# Side-chain swaps in a minibinder against a RimI-like acetylase

The starting design was a helical minibinder of 76 residues, with its first two helices lying against a ribosomal protein S18 acetylase RimI-like enzyme from an unclassified Methylobacterium. Nothing was tested at the bench: all structures and binding effects here came from a model.

Target sequence: MTTNTASIRRARLADAADLSAVFDAAWREAYQGVIPGLALERFLARRGPATWRAMIGGGRGLAVVAFGDRLAGYAAYGRARDRTMRADGEIDELYIAPEFQGLGLGTRLFRAVRNDLIDRGLTRIGVWALADNARACAFYEGLGGVAGPDSVERVSGIGLPKVGYLFT

Starting binder: MSEEMEEELEELKRFAEDKEELKRMLGILLEALEEYVGSPEEARVVIRFVKENFDEDDKTAKEAIKKLEEYIKRHS

The two are predicted to dock like this:
């Protein structure tokens, strides 16, 4: 038994609807009360299953964690594009749906993604977290991330401060 | 008016590692054109995005613009 409760794999096109649902749930939890509700719902609607199919099929790294027969979370990652982070690889998004939080799945997903990036020769890894998301910041700090540059994340035209975490 | 479409396209561009990934993403979206594009105005936003990000003689870009122009005719 390699794991009791979860498996981690690359996203497949057939995952698009389930990924859209995980995204909706996780982002509502993260951003409800942070951005206006109508703006959040419009963004979620624009990133529906068709958009998820495009993101999966485009070729950038997209991993999922399955818990039983359900998708519990995802991570988007690849070669770093943000020069201010001074990283080789980056994790763009890492989210666990609310009902699957507290089971260590985020840590397992992060480690699997980090291992994949390292196997590709991308050993300096950057991750962005909202500055006001204390749980996310504590998560990356607990994994050994070192706080670096600040920036701003735009969600439906609203700027949200974010902090970069480096892993070497 | 079409700010949501522009924001979505910029998000896809940021998600894409390079222009080849962006091109693949756009191709997949245009396979579901009627699902993704909700109006002629949104179609025109996508056309502008394609012209701004790909060479005018790119075969995939030309096919995309052709599909979008046909959409506009059907819904105008």
């Amino acid at each position: 038994m390699t794991t009791n409760t979860a498996s981690i794999r690359r996203a497949r096109l057939a995952d698009a609807a389930d990924l859209s649902a995980v995204f909706d749930a996780a982002w509502r939890e993260a951003y409800q009360g942070v951005i206006p509700g109508l703006a959040l719902e419009r963004f979620l609607a624009r990133r529906g299953p068709a958009t998820w199919r495009a993101m999966i099929g485009g070729g950038r790294g997209l991993a999922v964690v399955a818990f039983g027969d359900r998708l519990a979370g995802y991570a988007a990652y690849g070669r770093a594009r943000d020069r201010t982070m001074r990283a080789d690889g980056e994790i763009d998004e890492l989210y666990i749906a609310p009902e699957f939080q507290g089971l260590g799945l985020g840590t397992r997903l992060f480690r699997a993604v980090r291992n994949d990036l390292i196997d590709r020769g991308l050993t300096r890894i950057g991750v962005w977290a909202l500055a006001d998301n204390a749980r996310a910041c504590a998560f990356y700090e607990g994994l050994g991330g070192v706080a670096g540059p600040d920036s701003v994340e735009r969600v439906s035209g609203i700027g949200l401060p974010k902090v970069g975490y480096l892993f070497t | 008016m079409s700010e949501e479409m522009e924001e979505e396209l910029e998000e896809l561009k940021r998600f894409a590692e390079d222009k080849e990934e962006l091109k693949r993403m756009l191709g997949i979206l245009l396979e579901a054109l009627e699902e993704y594009v909700g109006s002629p105005e949104e179609a025109r936003v996508v056309i502008r995005f394609v012209k701004e990000n790909f060479d005018e003689d790119d075969k995939t870009a030309k096919e995309a613009i052709k599909k979008l122009e046909e959409y506009i005719k059907r819904h105008s």

Binder helix 1 ran from target R42 and R46 past R47 to M55, R60 and A76, where binder F15 sat. The following loop met target R79 and R81, and helix 2 covered the alanine- and glycine-rich target stretch from A50 to G59. Several binder glutamates paired with target arginines.

Each round made one swap in the binder and compared it with the parent sequence, meaning the best design up to that point.

## Round 1: A16L

Binder A16, in the loop after helix 1, hydrogen-bonded to target R81 through its backbone. Leucine brought a large predicted loss, and the model could no longer place the binder reliably. The loop may lack room for a bulky, branched side chain.

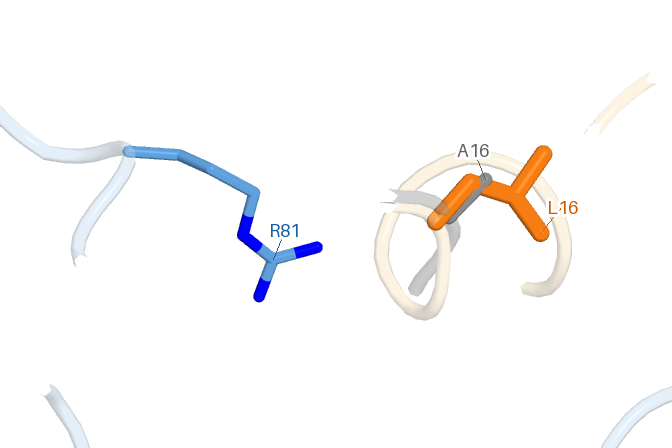
A16L overlaid on the parent's pose near target R81, with the old side chain gray, the new one orange and target residues blue. These views use one predicted model apiece and draw its polar contacts as dashes; the text counts only contacts that most of the models share.

## Round 2: L29A

L29 in binder helix 2 rested against target A50 and A54. With alanine, computed binding went down. The methyl group only grazed those residues, and binder E17 lost its salt bridge to target R79. Such small target side chains probably need a longer partner to reach them.

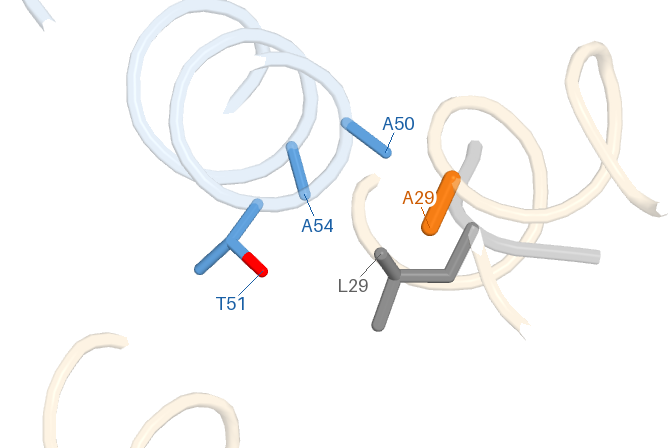
L29A with target A50, T51 and A54.

## Round 3: F15M

Binder F15 lay against target M55, R60 and A76, with backbone hydrogen bonds to R60 and R81. Methionine left the prediction about level, so the parent stayed. It kept the M55 contact and the backbone bond to R60, while hydrogen bonds appeared elsewhere. A flexible hydrophobic chain could apparently stand in for the ring.

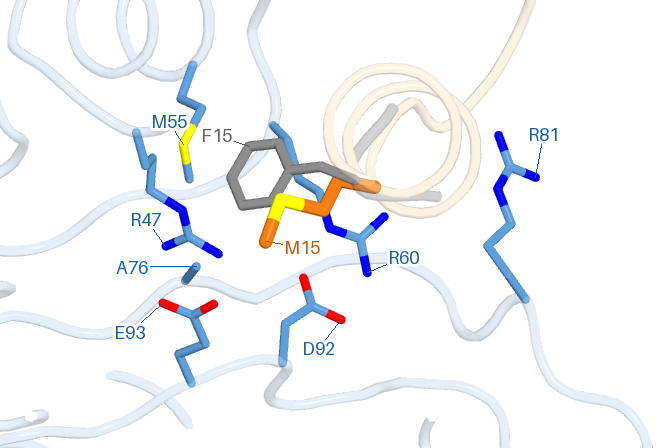
F15M among target M55, R60, A76 and R81.

## Round 4: E21V

Binder E21 stretched along target G58, G59 and R60 and hydrogen-bonded to the R60 backbone. Valine came out far behind in the prediction, with no dependable binding mode. Short, nonpolar and a poor helix former, it seems ill suited to following this exposed backbone.

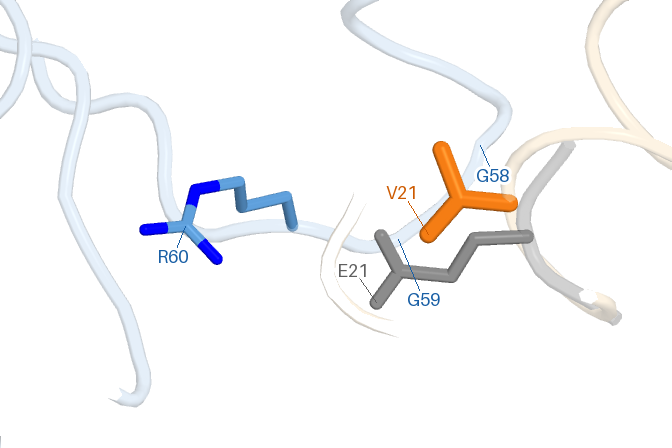
E21V overlaid on the parent's pose beside target G58, G59 and R60.

## Round 5: R14Y

Binder R14 reached target R81 through a backbone hydrogen bond. The swap gave a predicted loss. Tyrosine kept that bond, leaned on R81 and hydrogen-bonded to target E90, while binder E4 slipped off target R46. The richer local contacts did not explain the decline.

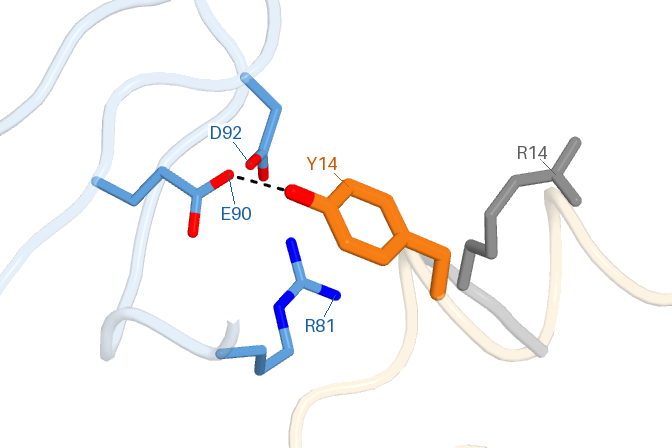
R14Y near target R81, E90 and D92.

## Round 6: E17K

Binder loop residue E17 lay against target R79 and formed a salt bridge with it. Computed binding fell with lysine. It found no lasting partner, and binder E21 lost its hydrogen bond to the target R60 backbone. A positive charge was probably unwelcome among these arginines.

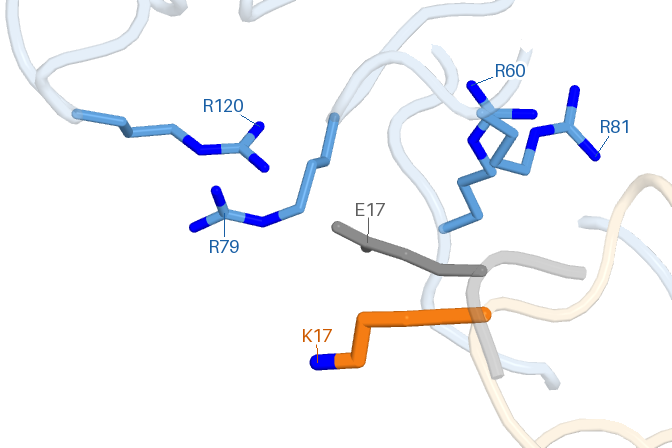
E17K with target R60, R79, R81 and R120.

## Round 7: M25W

M25 in binder helix 2 covered target A54 and G58. Tryptophan produced a large predicted loss and left the binder's placement uncertain. The helices approached closely here, so a rigid double ring may have held them apart.

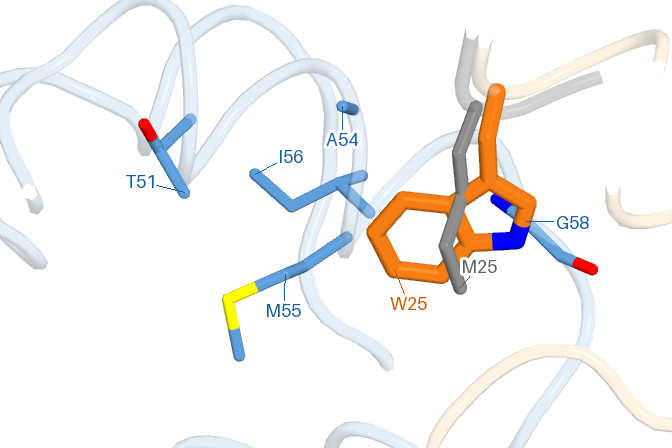
M25W facing target A54, M55 and G58.

## Round 8: E34A

Binder loop residue E34 had no persistent contact with the target. The alanine variant came out behind in the prediction. It made no contact either, leaving the result unexplained, though an effect on loop shape or overall charge is possible.

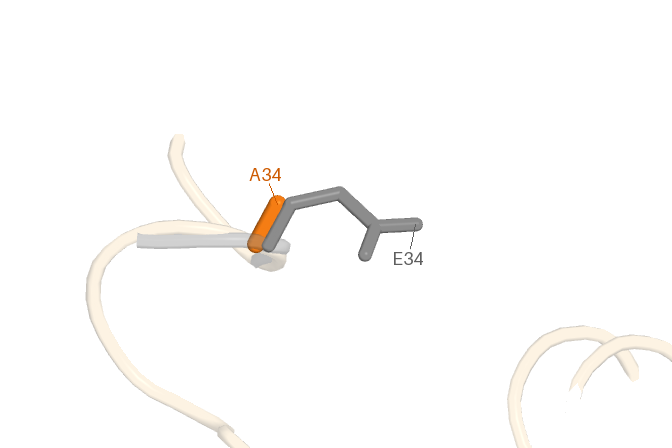
E34A, with no target residue close enough to draw.

## Round 9: A16S

The parent still had A16, with its backbone bond to target R81. Serine made no real difference to computed binding and was not kept. The bond survived, and binder Y36 added a backbone bond to target R46. Together with the leucine result, this suggested that position 16 needs to be small.

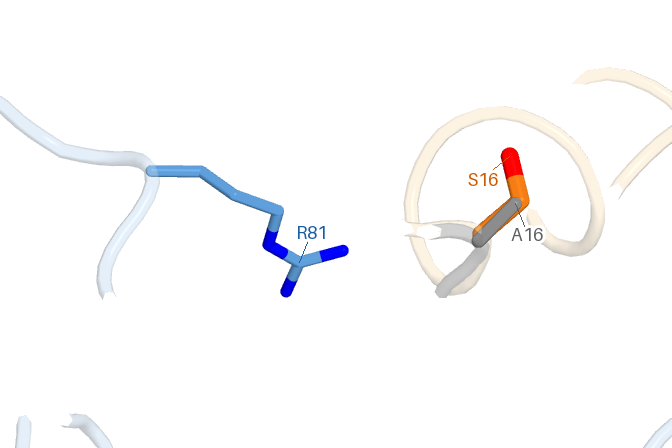
A16S beside target R81.

## Round 10: F15Y

This swap added a hydroxyl to the binder ring seated against target M55, R60 and A76. It gave a predicted gain and became the parent sequence. Tyrosine kept that seating and the backbone bond to R81, and binder Y36 gained a backbone bond to target R46, although binder A16 lost its bond to R81. The hydroxyl had no evident partner, so the source of the gain was unclear.

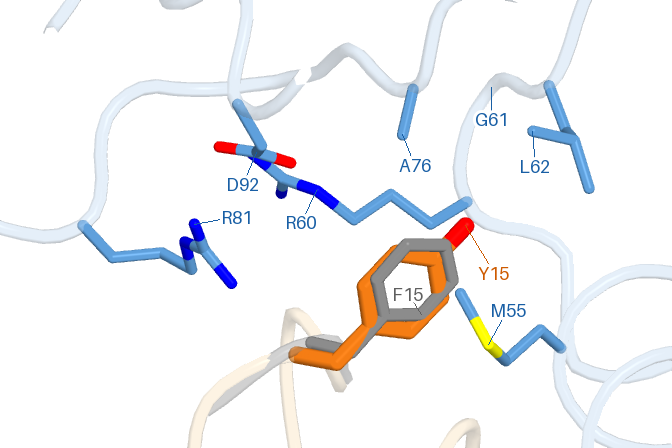
F15Y surrounded by target M55, R60, A76, R81 and D92.

## Round 11: A32E

Binder A32 only brushed target R53. With glutamate, computed binding went down. A salt bridge to R53 did form, while binder E17 lost its close fit against target R79. Binder E35 had paired with R53 from the start, so another acid may have added little.

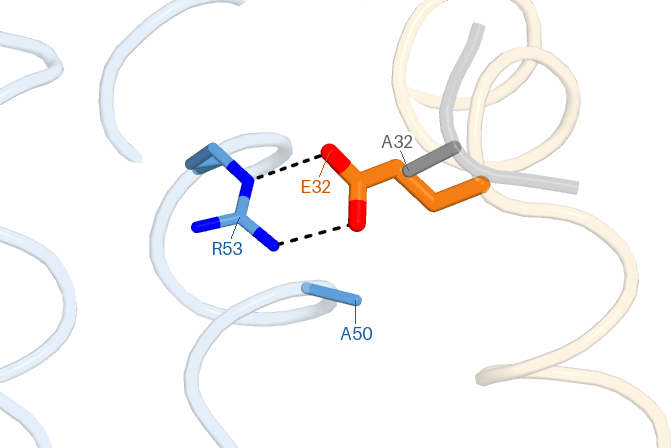
A32E near target A50 and R53.

## Round 12: Y15D

The parent's Y15 occupied the patch formed by target M55, R60 and A76. Aspartate fell far behind in the prediction. Of those residues it reached only R60, and it sat close to the negative charge of target D92. Lost hydrophobic contact and repulsion were the likely causes.

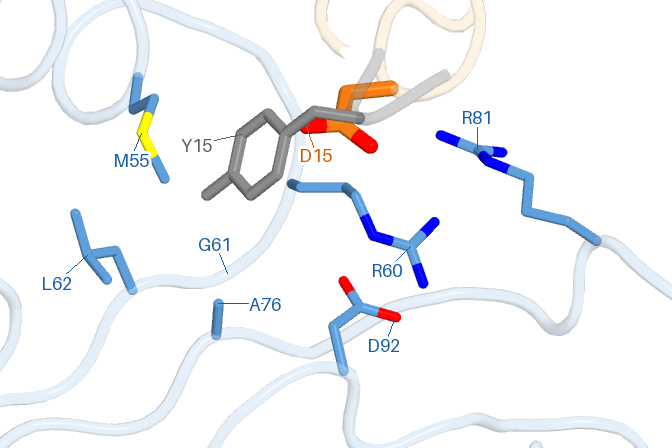
Y15D with target M55, R60, A76 and D92.

## Round 13: E21Q

Binder E21 still followed target G58, G59 and R60, bonding to the R60 backbone. Glutamine came out ahead in the prediction and joined Y15 in the parent sequence. It lay along the same stretch without that bond, while binder E8 gained a salt bridge to target R46 and a hydrogen bond to T51. Given the valine result, a long polar side chain seemed to matter, and a neutral one may sit more easily beside backbone carbonyls.

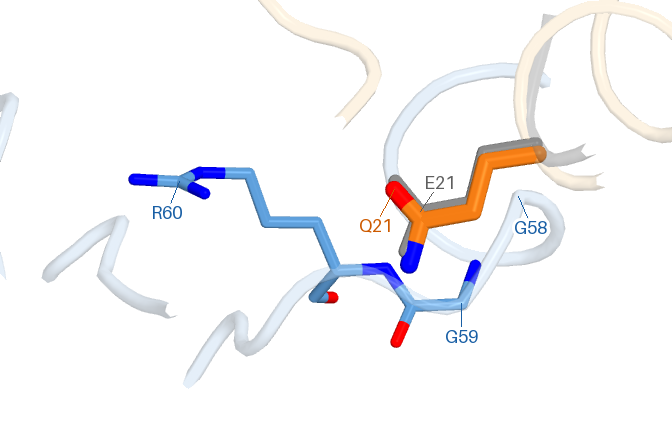
E21Q along target G58, G59 and R60.

## Round 14: M25W

In the parent carrying Y15 and Q21, binder M25 still covered target A54 and G58. The predicted loss from tryptophan was again large, with no trustworthy placement. The changes nearby had apparently made no room for it.

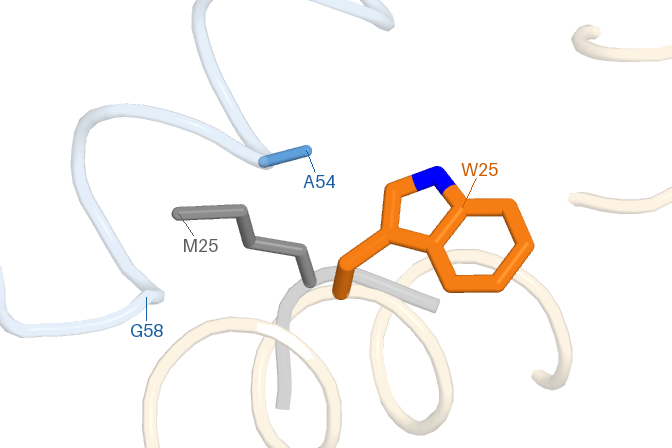
M25W overlaid on the parent's pose at target A54 and G58.

## Round 15: E11F

Binder E11 touched target F43 and formed a salt bridge with R47, but also sat near the like-charged target E93. Computed binding went up with phenylalanine, and the swap was carried forward. The ring settled against target R47 and M55, and binder E8 also came to rest on R47. Relieving repulsion and covering nonpolar surface probably outweighed the lost salt bridge.

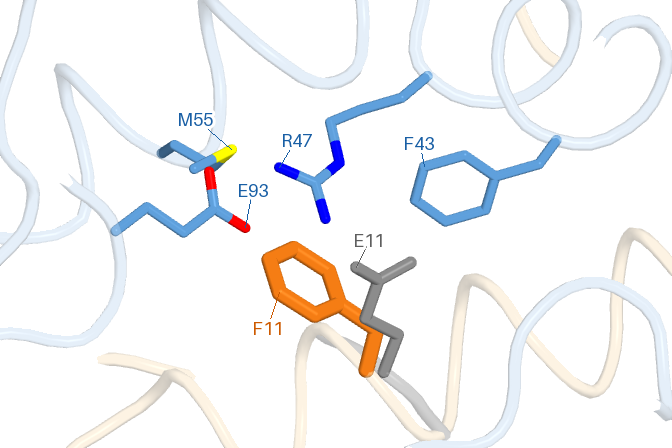
E11F among target F43, R47, M55 and E93.

## Round 16: E41D

E41 in binder helix 3 made no regular contact with the target. The prediction was essentially unchanged, and the parent stayed. Aspartate likewise remained clear of the target, as might be expected for a conservative swap off the interface, although binder E4 and M5 lost contact with target R46.

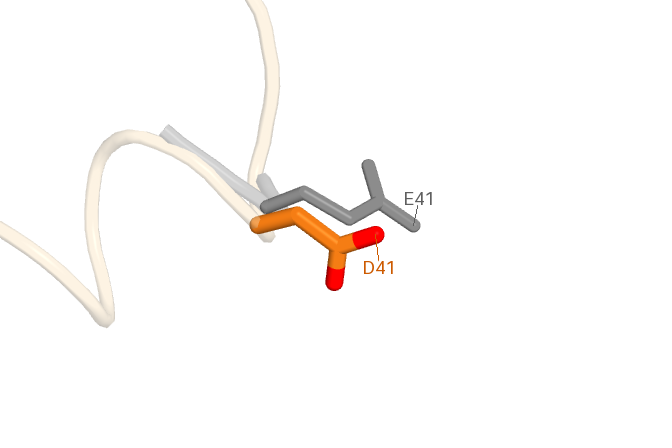
E41D, with no target residue within drawing range.

## Round 17: Y15H

Binder Y15 remained against target M55, R60 and A76. Histidine caused a large predicted loss. It touched M55 and R60 and hydrogen-bonded to target D92, but missed A76, and binder E17 lost a salt bridge it had by then formed with R60. The smaller, more polar ring probably suited this patch poorly, despite its new bond.

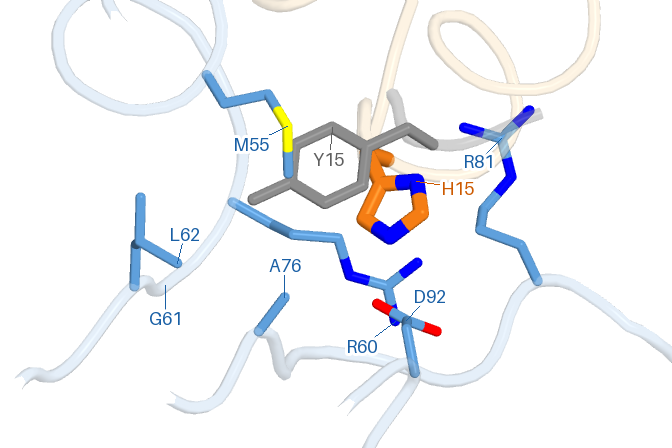
Y15H with target M55, R60, A76 and D92.

## The best design and what the target favors

The best design came from round 15 and carried E11F/F15Y/E21Q. It was far ahead of the start in predicted binding, with a confidently modelled interface.

Final binder: MSEEMEEELEFLKRYAEDKEQLKRMLGILLEALEEYVGSPEEARVVIRFVKENFDEDDKTAKEAIKKLEEYIKRHS

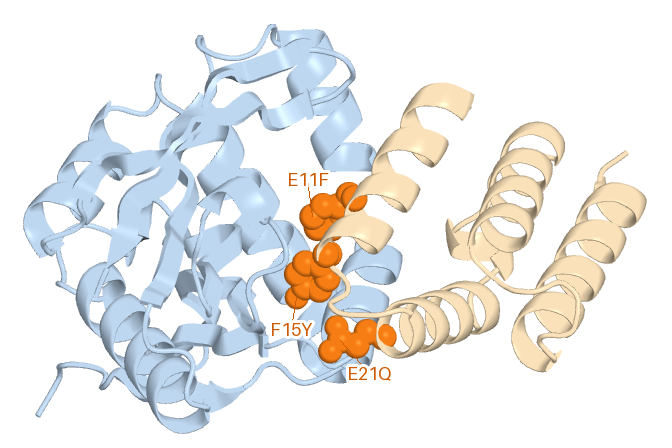
The final complex, with the target pale blue, the binder pale orange and the changed side chains as orange spheres.

The predictions favored large, mostly nonpolar side chains around target M55: phenylalanine at binder position 11 and tyrosine at 15, where phenylalanine and methionine were workable and aspartate and histidine fared badly. Along target A50 to R60, they favored a long, neutral, polar residue at binder position 21, flexible methionine over tryptophan at 25, and leucine over alanine at 29.

Around this core, binder E4, E17, E35 and E42 paired with target R42, R60, R53 and R46, respectively. Of those acids only E17 was tested, and reversing its charge lowered computed binding. The predictions also favored keeping binder R14, E34 and a small residue at 16. They argued against placing acids near target D92 and E93, and against trusting a new salt bridge or hydrogen bond alone, since several variants gained one and still fell behind.